A surface on which arginines stand beside glycines and alanines poses a mixed chemical problem. A binder must accommodate long, charged side chains while also covering stretches that offer little more than backbone. The site considered here is such a surface, a mostly helical part of a metal-sensing transcriptional repressor from Eggerthellaceae, and the binder is an antibody Fv. All structures and outcomes are computed, and none has been measured experimentally.

Target sequence: MTDPTPAAQACCGKQKDTPRSDELQADLTRRINRAIGQLGGVKAMIEDNRYCGDVLTQLAAVESAVHAISGIVLTNHFHTCVVEQIQAGNEEIVDEALALVKKFSR

Starting binder: VH: DVQLQESGPSLVKPSQTLSLTCSVTGDIYTYSDWSWIRKFPGNRLEYMGYVNSSGLSIYNPSLKSRISITRDTSKNQYYLDLNSVTTEDTATYYCANHFGEYWGQGTLVTVSA VL: DIVLTQSPATLSVTPGNSVSLSCRASQSVNDFLHWYQQKSHESPRLLIKYASERESGIPSRFRGRGRGTRFRLSINSVETEDFGMYFCQQVFGILDTFGGGTKLEIK

In silico complex, binder last:
């Protein structure tokens, strides 16, 4: 790559080298918007001193929604950045990808 | 494009269990949340609940002891079971994605002796 | 639970005129409110999301506004294809509710 760049320069800098498709961006945005609305409802339940069991049920649904968003982001990372790095002969990306999978799965 | 199709009986007797299937086809990328909504005579809509990608189900409290929404990920099928039905459960039943963008055609279920 | 009250129940209009439909929430839902159209023998169609965002493919004569507890759907220059039922839906939290609907019919 560039001569002065540290060896830690990965394909996933501040911005993606391969932009997300319009369809994927829209999908992520609507999932995020839905999760924001769900959290708004949970906040209102907490402010109204609602039963903790009901609040926890709602929080579990939000956690699941966020987990699904993370899965979509990770899947796209494999299909774009990881593939590009492997095709460029940089198989070190596999170790980075495994680290991300472990973080997502914990 | 995503396509949804409800299937199941159109007539159910009081006290029985109403069971419906939503079959989803088309370009489904990820785990998605799928809802059941019903429309009563007189055009009132009721959100019944949904099942998320991890199998967690959230139900309308008015139905909580009678309703089960489940999924079979391998078949892309989602199920509604409503126990102990009465004539007041007569409605058109829709499955839809959680965001409201895709709906099935709806299936009329009549509860009658 | 959050109750949505739609008014009027029925709205008669001559094509070409403009109308406004009301949806009132029993507690604030911020801008987490959607509008649907349902014509006879069809499934509901998402028109407006998050109070004011038109869904892709929805004509610009449909306009939503509102925040908190009071929301309106405006239809400028009503066309014959616009007659049918209109529902609001709150998406504030995980258990959505719908309004009772407004029937838009030809005068």
């Amino acid at each position: 790559m560039t001569d002065p760049t540290p060896a830690a320069q990965a394909c996933c800098g501040k911005q993606k080298d391969t932009p997300r498709s319009d369809e994927l961006q829209a999908d992520l945005t609507r999932r995020i918007n839905r999760a924001i609305g769900q959290l708004g409802g949970v906040k209102a339940m907490i402010e109204d001193n609602r039963y903790c069991g009901d609040v926890l049920t709602q929080l579990a649904a939000v956690e699941s929604a966020v987990h699904a968003i993370s899965g979509i982001v990770l899947t796209n990372h494999f299909h774009t950045c990881v593939v590009e790095q492997i095709q460029a002969g940089n198989e070190e990306i596999v170790d980075e990808a495994l680290a991300l999978v472990k973080k997502f799965s914990r | 494009d995503v396509q949804l199709q409800e299937s199941g009986p159109s007539l159910v007797k009081p006290s029985q269990t109403l069971s419906l299937t939503c079959s989803v086809t088309g370009d489904i990328y990820t785990y998605s949340d799928w809802s059941w909504i019903r429309k009563f005579p007189g055009n009132r809509l009721e959100y019944m609940g949904y099942v998320n990608s991890s199998g967690l189900s959230i139900y309308n409290p008015s139905l909580k002891s009678r309703i089960s929404i489940t999924r079979d990920t391998s078949k892309n099928q989602y199920y509604l079971d409503l126990n102990s039905v009465t004539t007041e459960d007569t409605a058109t039943y829709y499955c839809a994605n959680h965001f409201g963008e895709y709906w099935g055609q709806g299936t009329l279920v009549t509860v009658s002796a | 639970d959050i109750v949505l009250t739609q008014s009027p129940a029925t709205l008669s209009v001559t094509p070409g005129n403009s109308v406004s439909l009301s949806c009132r929430a029993s507690q604030s839902v911020n801008d987490f409110l959607h509008w649907y159209q349902q014509k006879s023998h069809e499934s509901p169609r998402l028109l407006i999301k998050y109070a004011s965002e038109r869904e892709s493919g929805i004509p610009s004569r449909f306009r939503g506004r509102g925040r908190g507890t009071r929301f309106r759907l405006s239809i400028n220059s009503v066309e014959t294809e616009d007659f049918g039922m209109y529902f609001c839906q709150q998406v504030f939290g995980i258990l959505d509710t719908f309004g009772g609907g407004t029937k838009l019919e030809i005068k």

Heavy- and light-chain residues carry the prefixes H: and L:, and target residues carry none. Numbering runs sequentially along each chain and follows no antibody scheme. In the starting model, the third CDRs of both chains converge on R34, while CDR-H2 lies against A60, A61 and S64. Each candidate is built on the best design so far, the baseline, and compared with it.

Carrying H:T30G/L:F32Q/L:I94N, the binder is probably weaker than the baseline. H:T30 has no stable contact, but L:F32 in CDR-L1 rests on I36 and G37, and L:I94 in CDR-L3 on Q58. Exchanging these hydrophobic side chains for amides may remove useful packing, although the candidate's placement is too uncertain to show this.

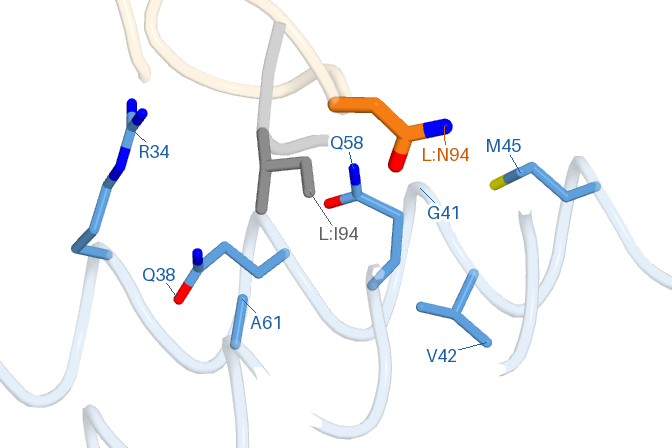
L:I94N near Q38, M45 and Q58, with the old side chain in gray, the new one in orange and target residues in blue. In every panel, a dashed line is a polar contact in that particular model; the text goes by what most predictions agree on, which may be fewer bonds.

The binder with L:I94T/L:D96R should bind less avidly than the baseline. The threonine shortens the side chain that meets Q58, and the arginine reverses the charge of a CDR-L3 residue that forms a salt bridge with R34. Repulsion is a plausible cause, but again no reliable binding geometry emerges.

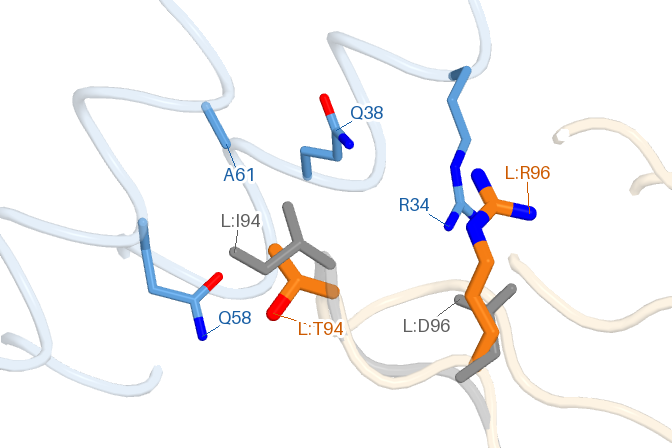
L:I94T/L:D96R superimposed on the baseline pose, near R34, Q38 and Q58.

Variant H:S53Y/H:H98Y is predicted to enhance affinity and becomes the baseline. In CDR-H2, H:S53 only grazes A68, whereas the tyrosine lies across S64 and A68 and hydrogen-bonds to the backbone of S64. In CDR-H3, H:Y98 keeps the histidine's packing and hydrogen bond with R34 and also reaches Q38. Together they appear to outweigh the loss of hydrogen bonds from H:S54 to S64 and from L:G93 to G37.

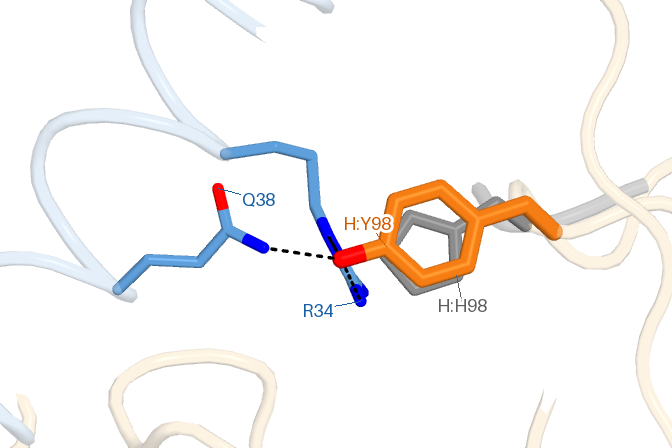
H:H98Y beside R34 and Q38.

Given H:Y50R/L:F32P/L:G93V, the variant is expected to fall short of the baseline in binding. The CDR-H2 arginine loses the tyrosine's hydrogen bond to Q38, and the proline gives up the ring's cover of N33, I36 and G37. L:V93 finds Q38 and A61, but the binder shifts, with H:Y31 leaving A68 and G71 and H:N52 releasing S64.

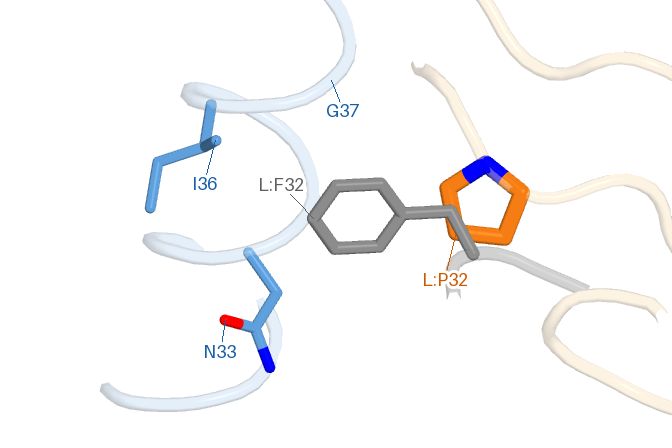
L:F32P beside N33, I36 and G37.

With H:Y29N/H:F99Y/L:F32Y, the binder is expected to bind more tightly, and all three replacements are carried forward. L:Y32 preserves the phenylalanine's packing and adds a hydrogen bond to the backbone of N33, the most evident gain. H:Y99 in CDR-H3 stays on R30 and R34 but leaves R31, while H:N29 in CDR-H1 merely brushes D27 and R31. Their separate contributions are unresolved.

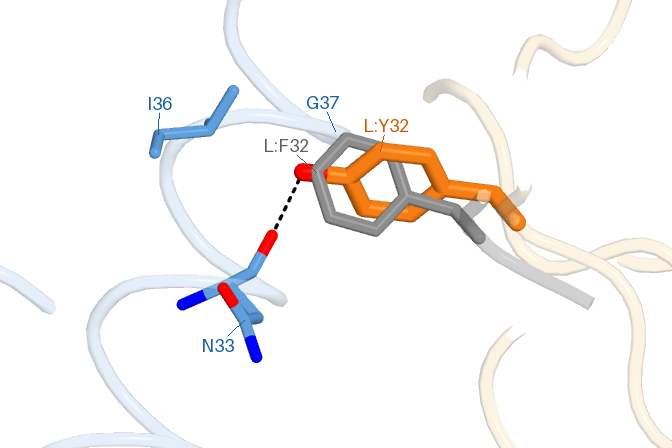
L:F32Y beside N33, I36 and G37.

The predicted effect of H:Y98W/L:Y32F/L:E53T/L:I94V on binding is about neutral, so the baseline stands. H:W98 and L:F32 lose the tyrosines' hydrogen bonds but still lie against R34 and against I36 and G37, respectively. L:V94 meets M45 and Q58 as isoleucine does, and neither residue at L:53 engages the target steadily. Packing may therefore matter more here than those hydrogen bonds.

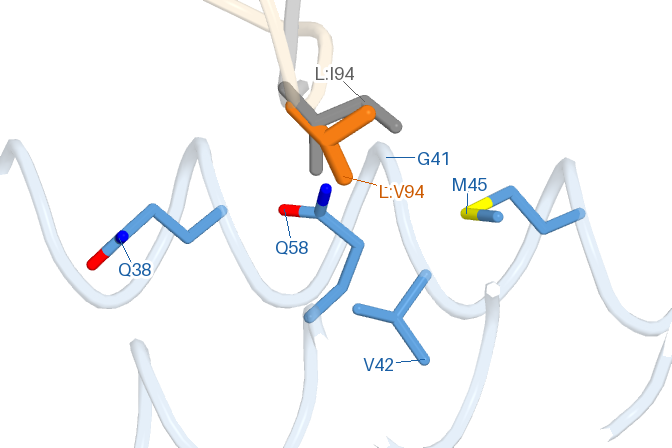
L:I94V near M45 and Q58.

Carrying H:S54D/L:Y32H/L:Y50W/L:F92W, the binder is probably stronger, and it becomes the baseline. In CDR-L2, L:W50 extends the tyrosine's contact with N33 to R30 and R34. In CDR-L3, L:W92 spreads from G40 to I36 and G37. Broad indole rings are chemically suited both to arginine side chains and to the flat surface left by glycines. L:H32 covers less than tyrosine but hydrogen-bonds to the backbone of both N33 and G37, and H:D54 restores a hydrogen bond to S64.

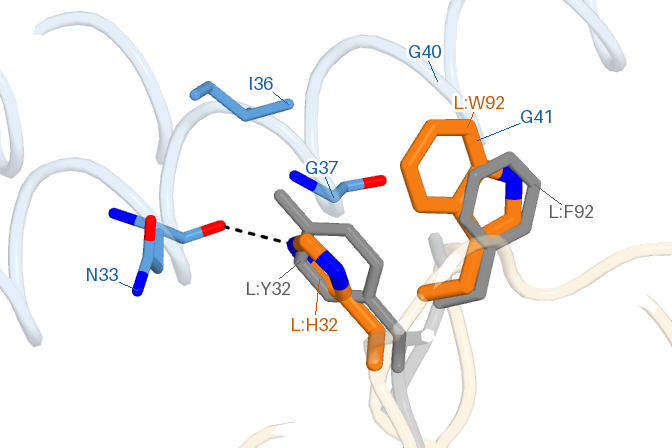
L:Y32H/L:F92W along N33, I36, G37 and G40.

The binder with H:Y98W/L:W50Y/L:W92L should bind far less avidly than the baseline. L:Y50 reaches only N33 and L:L92 only G37, while H:W98 rests on R34 without a hydrogen bond. The bond from H:Y50 to Q38 also disappears. Since H:Y98W was tolerated in an earlier combination, the smaller light-chain side chains are the likelier cause.

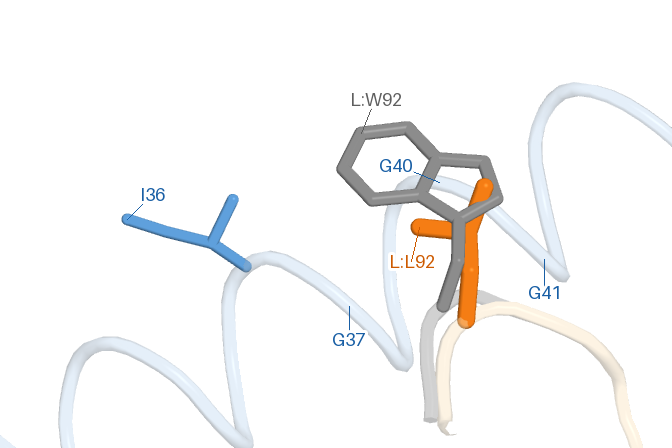
L:W92L beside I36, G37 and G40.

Variant H:Y31I/H:Y99E/L:W92Y is predicted to lower affinity sharply. In CDR-H1, H:I31 keeps the backbone hydrogen bond to R31 but abandons A68, G71 and I72, and L:Y92 no longer reaches I36. Although its charge complements the arginines, H:E99 makes no lasting contact where tyrosine lay on R30, R31 and R34. H:Y98 and L:V91 also lose their hydrogen bonds to R34.

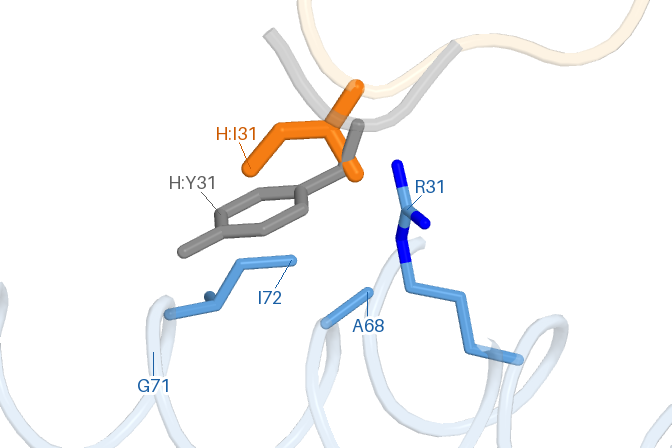
H:Y31I near R31, A68, G71 and I72.

Given H:Y98S/L:V91F/L:I94G, the variant is expected to bind less well than the baseline. The serine loses hold of R34, and the glycine leaves G41 and M45 and scarcely meets Q58. L:F91 only reproduces the valine's packing and backbone hydrogen bond with R34, so the two truncations are the more plausible explanation.

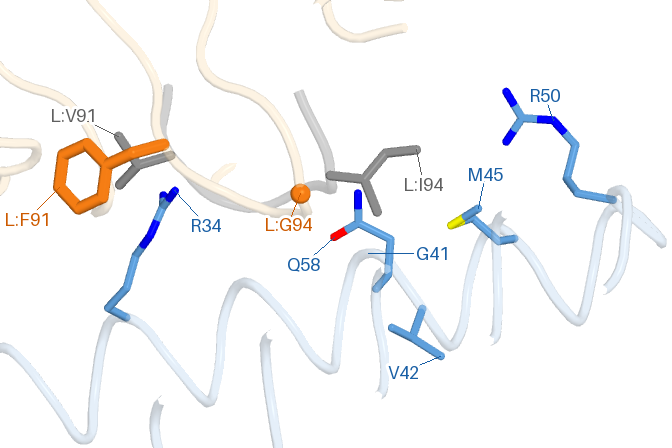
L:I94G/L:V91F near R34, G41, M45 and Q58.

With L:V91T/L:I94M, the binder is expected to bind less tightly. L:T91 retains the valine's interactions with R34, and L:M94 adds V42 to the isoleucine's neighbors G41, M45 and Q58. The contacts do not account for this decline.

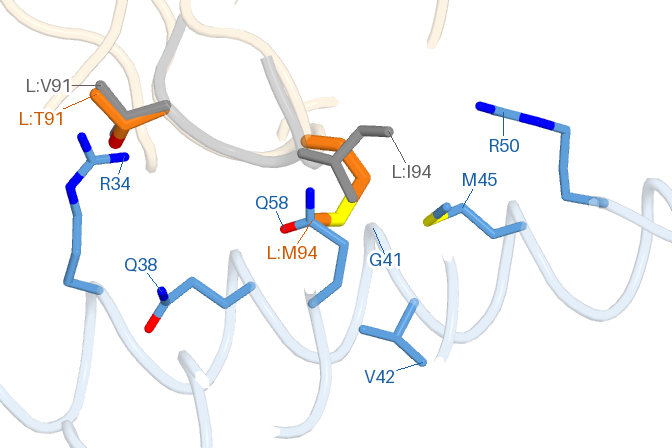
L:I94M/L:V91T near R34, V42, M45 and Q58.

The predicted effect of H:Y98R/L:G93D on binding is a large reduction. H:R98 forms a backbone hydrogen bond with R34 but places a positive charge beside it where a ring used to lie, and L:V91 loses its bond to that arginine. L:D93 gains only a faint contact with Q58, in place of the glycine's with G37 and G41. Repulsion at R34 probably contributes.

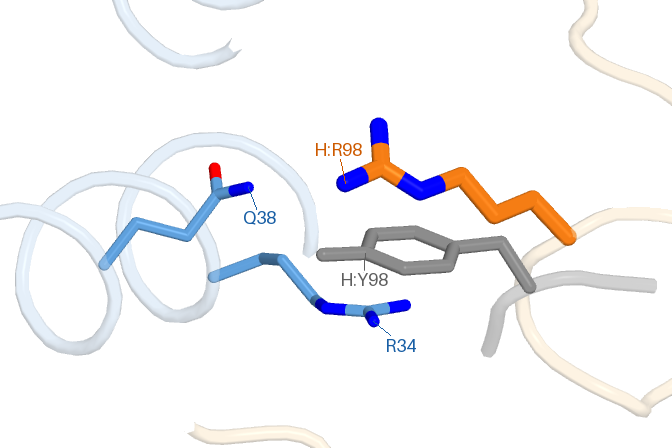
H:Y98R beside R34 and Q38.

Carrying H:N29S/H:Y53S/L:I94N/L:D96R, the binder is probably much weaker than the baseline. H:S29 loses a marginal contact, and H:S53 surrenders the tyrosine's packing and backbone bonds at S64 and A68. L:N94 trades packing for hydrogen bonds to Q38 and Q58, while L:R96 forfeits the salt bridge to R34. New polar contacts, including a salt bridge from H:D33 to R34, apparently cannot compensate.

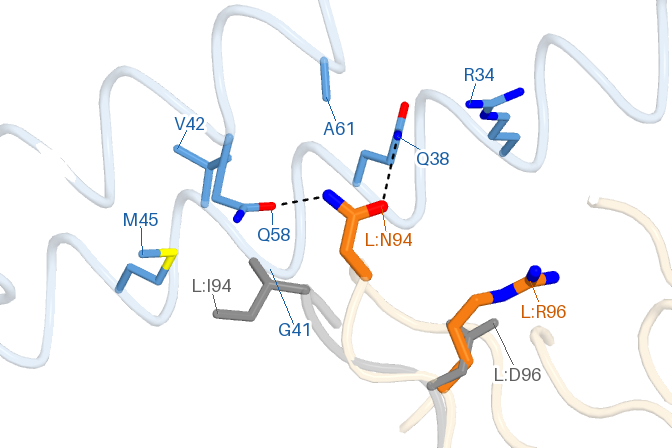
L:I94N/L:D96R near R34, Q38 and Q58.

The binder with H:I58R/L:W50Y should bind far less avidly than the baseline. In CDR-H2, the isoleucine's packing on Q58 and A61 gives way to an arginine that touches T57 and hydrogen-bonds to Q58. L:Y50 again misses R30 and R34. Its presence in two sharply weakened candidates suggests, without isolating the effect, that the tryptophan matters.

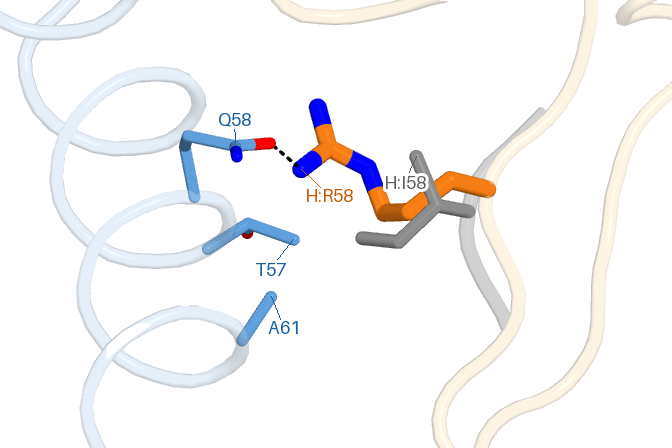
H:I58R near T57, Q58 and A61.

Variant H:Y50F/H:Y98E/H:Y99A/L:D96E is predicted to lower affinity. H:E98 forms a salt bridge with R34, but L:E96 loses the one made by aspartate. H:A99 touches only R30, and H:F50 lacks the hydroxyl that bonds to Q38. Opposite charge alone seems insufficient when aromatic cover of the arginines is removed.

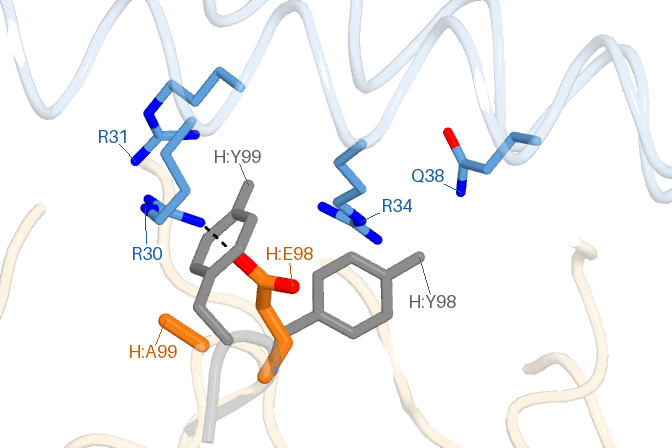
H:Y98E/H:Y99A near R30, R31 and R34.

Given H:Y53K/L:H32M, the variant is expected to fall far short of the baseline in binding. The lysine makes no stable contact where tyrosine covered S64 and A68. The methionine lies against N33 and R34, but cannot supply the histidine's hydrogen bonds to N33 and G37. Both replacements thus remove bonds to the target backbone, a loss that new salt bridges to R30 and R34 do not seem to offset.

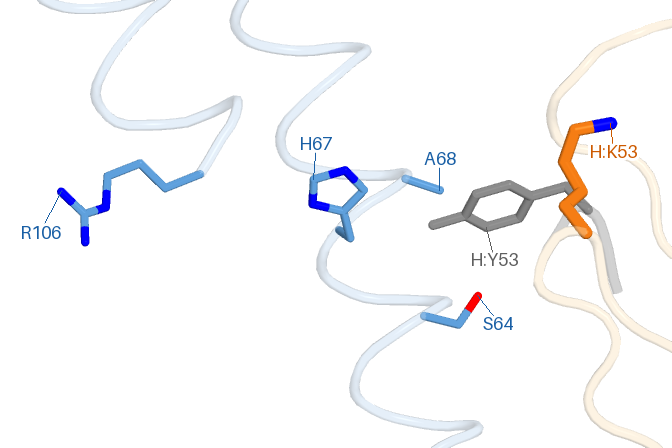
H:Y53K near S64, H67 and A68.

With H:N29G/H:D54S, the binder is expected to bind about as tightly, and the baseline is retained. The glycine loses only glancing contacts with D27 and R31, and serine hydrogen-bonds to S64 as aspartate does. The earlier gain that included H:S54D therefore probably owes more to its light-chain replacements.

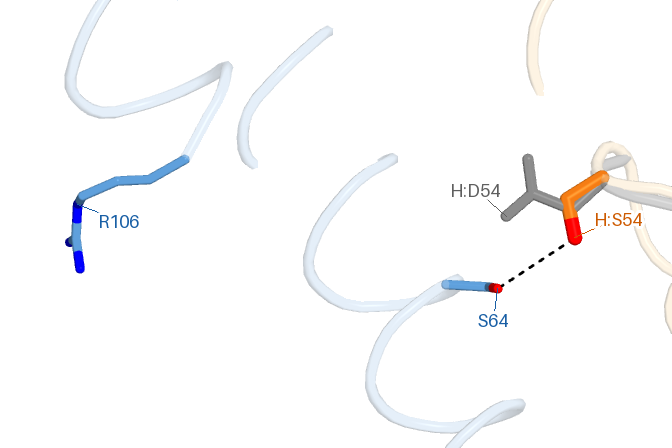
H:D54S near S64 and R106.

The predicted effect of H:N52Q/H:D54A on binding is a reduction. Both original CDR-H2 residues hydrogen-bond to S64. The longer glutamine turns instead to A61, packing on it and bonding to its backbone, while alanine has no polar group to offer. The comparison suggests that S64 is best met by short polar side chains.

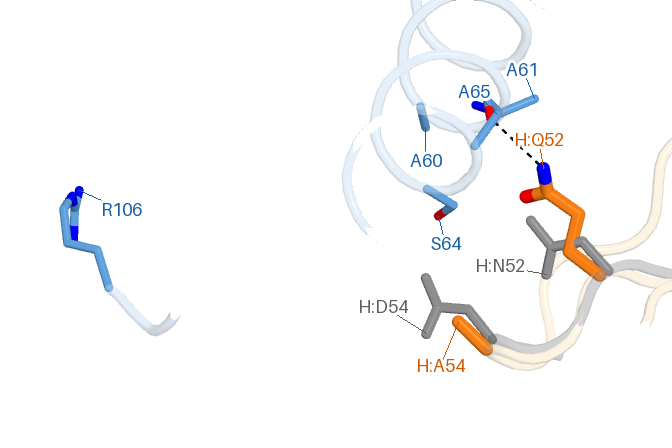
H:N52Q/H:D54A near A61 and S64.

The best design overall carries H:Y29N/H:S53Y/H:S54D/H:H98Y/H:F99Y/L:F32H/L:Y50W/L:F92W. It is predicted to bind far better than the starting design, and its interface is modelled with confidence.

Final binder: VH: DVQLQESGPSLVKPSQTLSLTCSVTGDINTYSDWSWIRKFPGNRLEYMGYVNYDGLSIYNPSLKSRISITRDTSKNQYYLDLNSVTTEDTATYYCANYYGEYWGQGTLVTVSA VL: DIVLTQSPATLSVTPGNSVSLSCRASQSVNDHLHWYQQKSHESPRLLIKWASERESGIPSRFRGRGRGTRFRLSINSVETEDFGMYFCQQVWGILDTFGGGTKLEIK

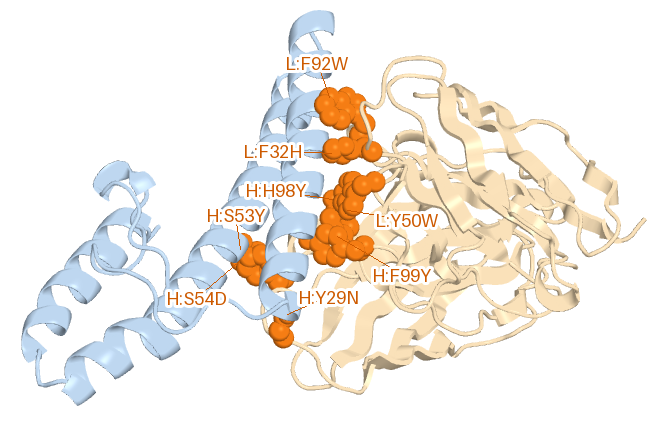
The final complex, with the target in pale blue, the binder in pale orange and the side chains that differ from the start as orange spheres.

The predictions favor a binder that meets R30, R31 and R34 with both rings and acids. H:Y98, H:Y99 and L:W50 provide the aromatic cover, while L:D96 pairs with R34 and H:E101 with R30. Along N33, I36, G37 and G40, they favor a broad tryptophan at L:92 and a ring at L:32, preferably one that can bond to the backbone. H:Y50 supplies a hydroxyl to Q38.

Around S64, A68, G71 and I72, the models prefer tyrosines at H:53 and H:31, supported by short hydrogen-bonding side chains at H:52 and H:54. Branched hydrophobic residues suit L:91 against R34, L:94 against M45 and Q58, and H:58 against A61, whereas H:29 appears tolerant. The changes to avoid, with the caveat that all were tried in combination, are positive charge beside R34, shrinking the light-chain tryptophans, and trading well-seated rings or hydrophobic side chains for small or charged ones.